Mutating a nanobody against a bacterial cytoskeletal protein

The target was a polymer-forming cytoskeletal protein from an Alphaproteobacteria bacterium. The site was a stretch of strands with small polar and hydrophobic side chains, bordered by loops bearing charged residues.

Target sequence: MGAPERQKDTRRMLTVGADILLKGEIATCDRLVIEGKVDATLNDVVTVEIAESGSFKGNATIENAEISGLFEGDLVVRGRLVINATGKVRGKITYGEIEIARGGELTGEIKIISAAGTGYQTRGNREKSREEKEKVAA

Starting nanobody: QVKLEESGGGLVQAGGSLRLSCAASGSTFSLGVMGWFRQAPGKEREFVADIWLKSGRTYYADSVKGRFTIYRDNYKNTVYLQMNSLKPEDTAVYYCNAFDPEPWEFYWGQGTQVTVSS

Residues are numbered sequentially along each chain, not by an antibody scheme. All structures and binding changes here were computed, not measured. Each variant was compared with the parent sequence, meaning the best design up to that point.

W104L, in CDR3, was predicted to diminish binding greatly. The tryptophan had lain against target N59, A60, D74, L75 and V76, whereas leucine only grazed D74, V76 and K92, and the nanobody shifted. Leucine was probably too small to cover this patch.

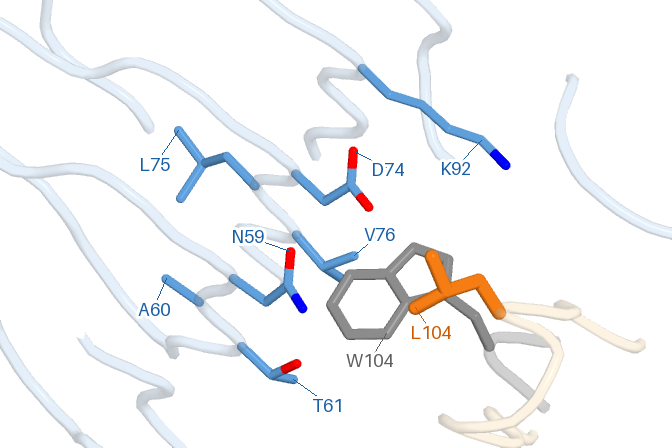
W104L near target D74, L75 and V76, with the old side chain gray, the new one orange and target residues blue. Only one of the repeated predictions is pictured each time, with dashes for its possible hydrogen bonds; the description keeps to bonds found in a majority of the models.

F106Y, also in CDR3, ranked far worse. The phenylalanine had nestled against target V76, T94, I113 and A116, and with tyrosine no reliable pose emerged. This largely nonpolar patch may have offered the added hydroxyl neither room nor a partner.

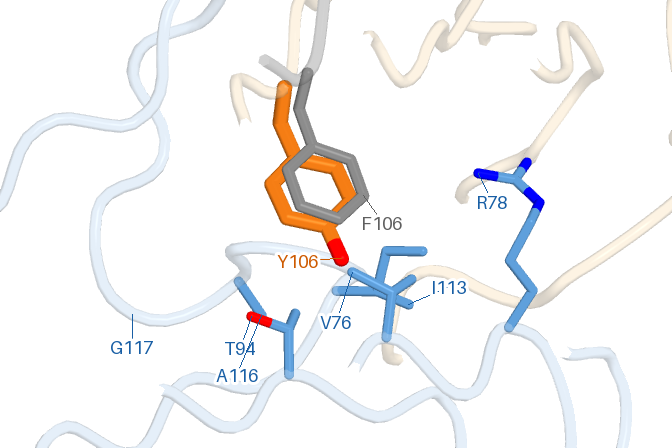
F106Y beside target V76, T94, I113 and A116.

W52R in CDR2, together with P103L in CDR3, was predicted to be neutral. The tryptophan had contacted target D44, T61, I62, E63 and R78 and hydrogen-bonded to E63. Arginine covered less surface but formed salt bridges with D44 and E63, which may have compensated. Binder position 103 made no lasting contact either way, while other contacts came and went, including new backbone hydrogen bonds to target T118. Neither mutation was kept.

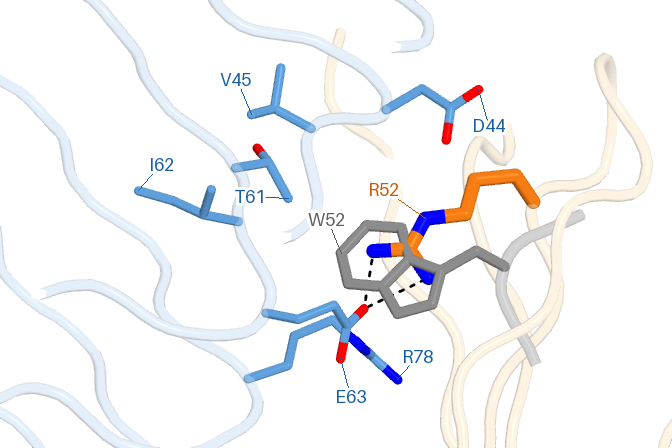
W52R beside target D44, E63 and R78.

With N97S and F106W, both in CDR3, predicted affinity fell sharply. The asparagine had hydrogen-bonded to target R78, and the phenylalanine had covered the patch around target V76 and I113. The variant had no dependable pose, so neither mutation could be singled out.

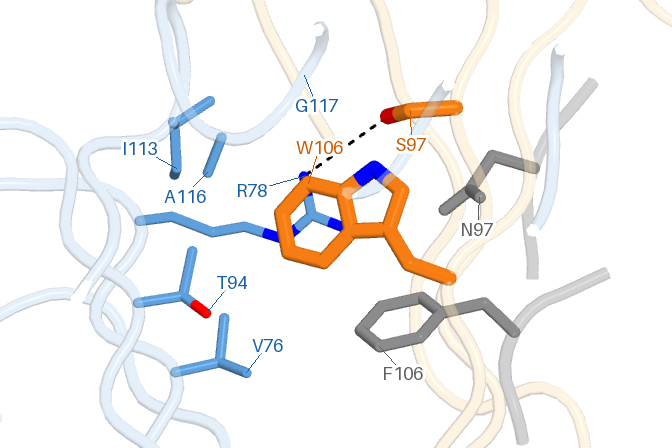
N97S and F106W near target V76, R78 and I113.

R57Y, in CDR2, made the modelled interaction weaker. The arginine had rested on target V46. Tyrosine kept that contact and added hydrogen bonds to target D30 and the backbone of D9, but the pose shifted. Extra contacts were no guarantee of improvement, and a positive charge may have suited these acidic surroundings better.

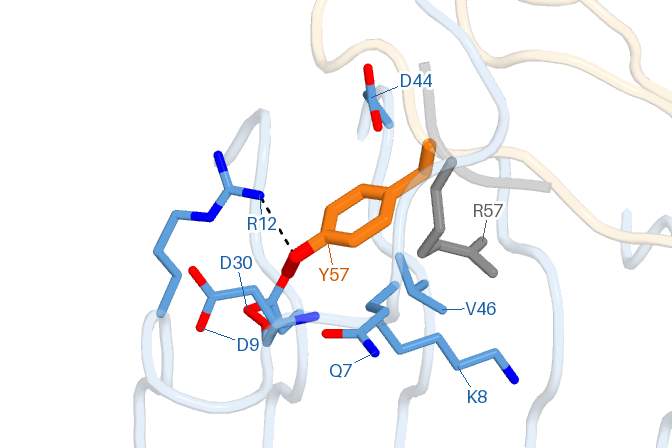
R57Y among target D9, D30 and V46.

F29S, in CDR1, was predicted to boost binding and entered the parent sequence. Neither side chain touched the target consistently, so the contacts did not explain the gain.

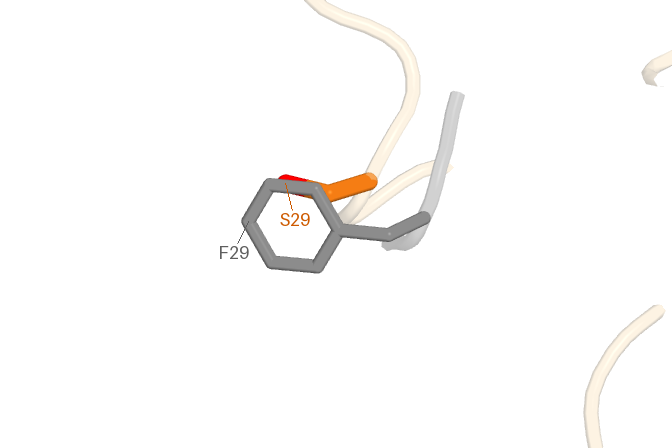
F29S, with no target residue close enough to be drawn.

F106W on its own was predicted to be strongly deleterious. Tryptophan reached the same target residues as phenylalanine, V76, T94, I113 and A116, and binder W108 gained a contact with target T118. The contacts thus showed no obvious loss, though the larger ring may have fitted the patch less well.

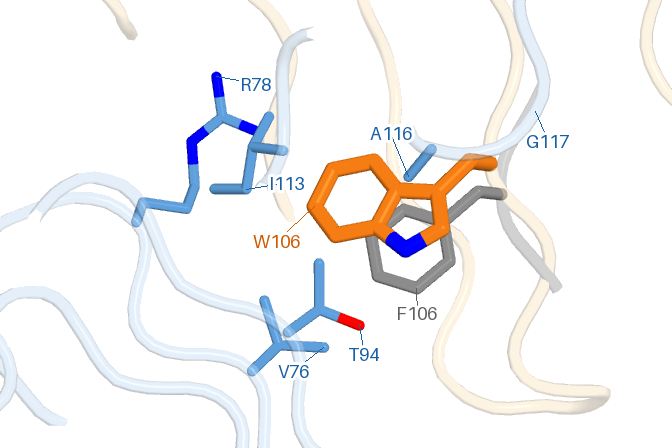
F106W against target V76, T94, I113 and A116.

The CDR3 mutation W104F ranked worse. In this parent sequence, tryptophan spanned target N59, D74, L75, V76 and K92, while phenylalanine reached only D74, L75 and V76. The penalty was milder than for leucine, suggesting that a flat ring helped and a broad one helped more.

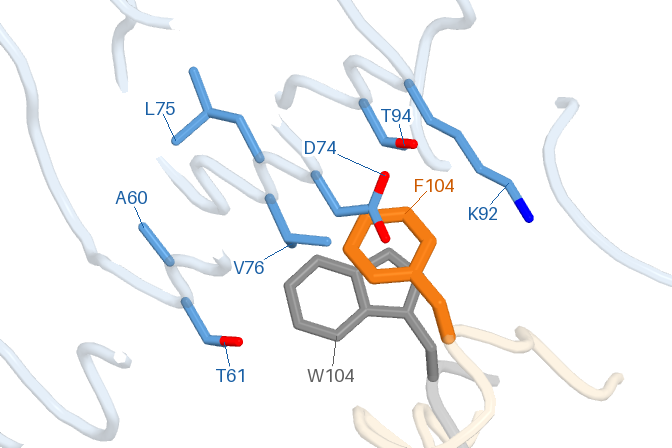
W104F beside target D74, L75, V76 and K92.

Combining F99H and F106Y in CDR3 left the modelled interaction much weaker. Binder F99 had sat on target T61 and V76, and F106 on the neighboring patch. With both rings made more polar, no trustworthy pose was found. F106Y had already done this alone, so the histidine's effect remained unknown.

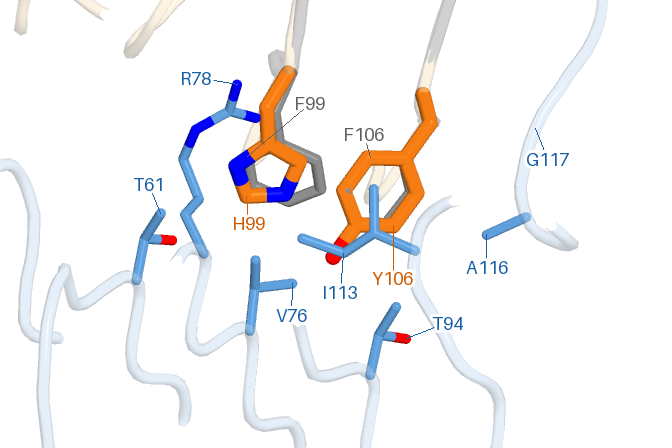
F99H and F106Y near target T61, V76 and I113, with the variant laid onto the earlier design's pose.

Predicted affinity rose with V33W in CDR1, which joined F29S in the parent sequence. Valine had touched only target R78, whereas tryptophan also reached T61, V76 and I113. The pose shifted, bringing binder framework residue F47 against R78 and breaking the hydrogen bond from binder N97. The large ring probably filled space that valine had left open, and its flat face suited an arginine neighbor.

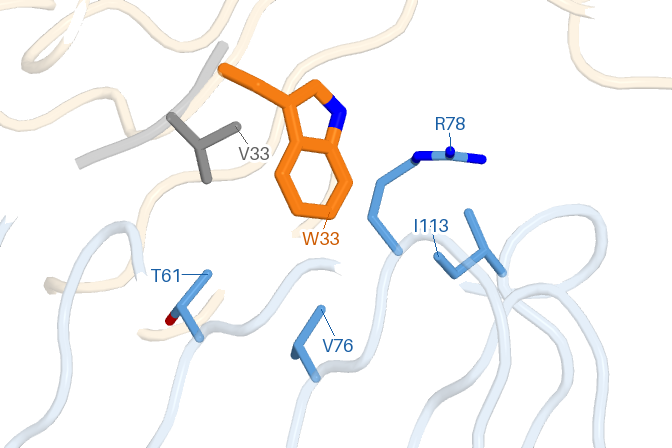
V33W among target T61, V76, R78 and I113.

K54H in CDR2, paired with F106E in CDR3, ranked far worse. The lysine had leaned on target T28, but the variant could not be placed with confidence. Putting a charge on the nonpolar patch beneath binder position 106 was a likely cause, although the mutations were not tested separately.

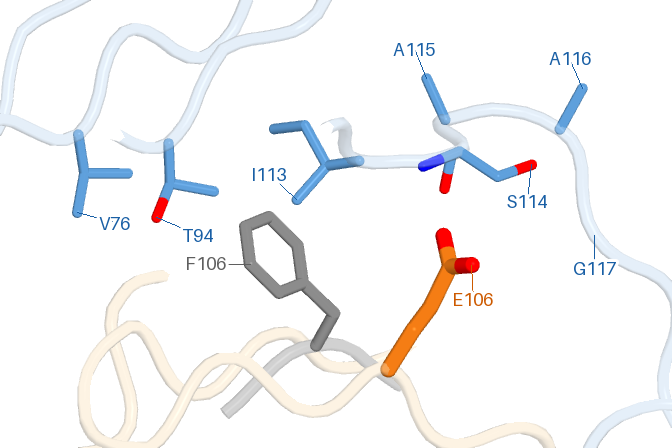
F106E near target V76, T94, I113 and A116.

W52N and W104G together were predicted to diminish binding severely. In CDR2, asparagine merely brushed target D44, giving up T61, I62, E63 and R78. In CDR3, glycine held none of the tryptophan's contacts, and the pose moved. Removing both broad rings presumably cost too much packing, though the loss could not be divided between them.

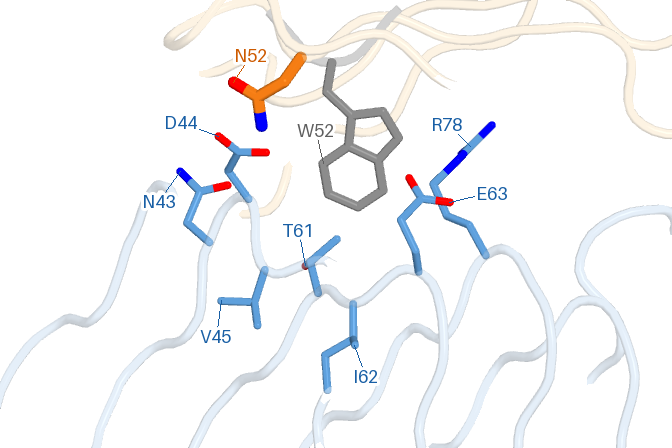
W52N near target D44, T61, E63 and R78.

For F99L in CDR3, predicted affinity fell steeply. The phenylalanine had covered target T61 and V76, and leucine yielded no credible pose. Since leucine is also hydrophobic, the ring's size and shape seemed to matter.

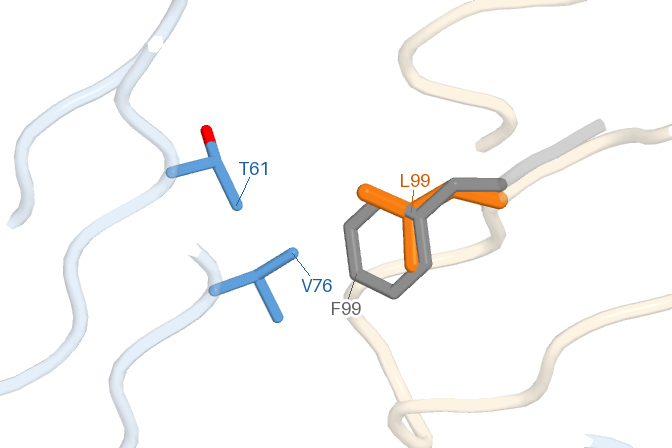
F99L beside target T61 and V76.

G32A in CDR1 and D50T in CDR2 were jointly predicted to be beneficial, and both were carried forward. Alanine lightly touched target T61, where glycine had made no stable contact. The aspartate had formed a salt bridge with target R78 but sat near the like charge of target E63. Threonine hydrogen-bonded to R78 and packed against it, plausibly keeping the partner while removing the repulsion. Either mutation could have supplied the gain.

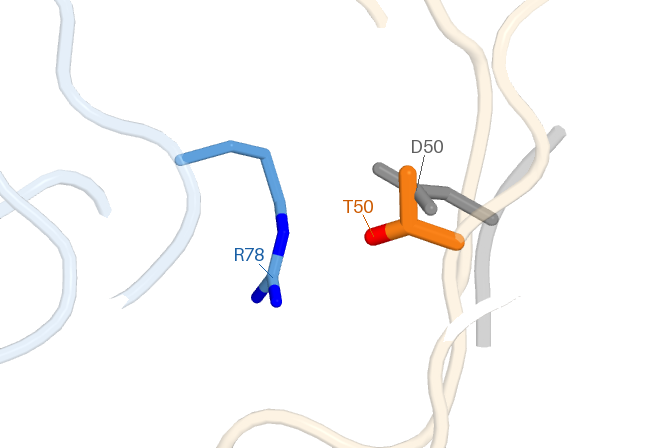
D50T beside target R78.

W52Y in CDR2 with P101Q in CDR3 made the modelled interaction far weaker. Tyrosine kept the hydrogen bond to target E63 but packed only against D44. Binder position 101 stayed peripheral, skimming target T41 and N43 instead of N43 and T61. The pose shifted, and binder S55 lost a backbone hydrogen bond to target D44. Reduced packing at position 52 may have contributed, but neither mutation was isolated.

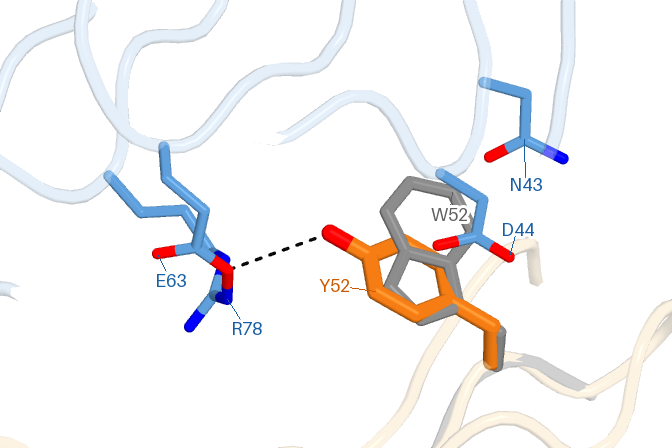
W52Y near target D44, E63 and R78, with the old binder laid onto the new pose.

The best design overall carried F29S, G32A, V33W and D50T. It ranked far better than the starting nanobody, and its interface was predicted with confidence.

Final nanobody: QVKLEESGGGLVQAGGSLRLSCAASGSTSSLAWMGWFRQAPGKEREFVATIWLKSGRTYYADSVKGRFTIYRDNYKNTVYLQMNSLKPEDTAVYYCNAFDPEPWEFYWGQGTQVTVSS

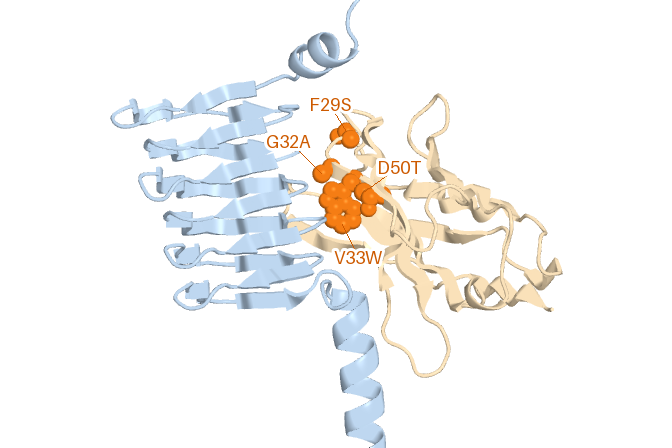
The final complex, with the target pale blue, the binder pale orange and side chains that differ from the start as orange spheres.

For this target, the predictions favored aromatic CDR3 side chains gathered around target V76: phenylalanine at binder position 99, tryptophan at 104 and phenylalanine at 106. They disfavored leucine at 99, smaller residues at 104, and added bulk or polarity at 106. Around target R78, they favored tryptophan at binder position 33, supported by F47, and an uncharged hydrogen-bonding threonine at 50, tested only alongside alanine at 32. Serine was preferred at 29 for reasons that remained unclear.

Toward target D44 and E63, the predictions supported tryptophan at binder position 52, or possibly arginine, while variants with asparagine or tyrosine there fared poorly. Binder S55 hydrogen-bonded to target D44, and arginine at 57, which formed a salt bridge with target D30 in the final model, was preferred to tyrosine. The untested framework residues F37, R45 and W108 completed the modelled interface around target S114.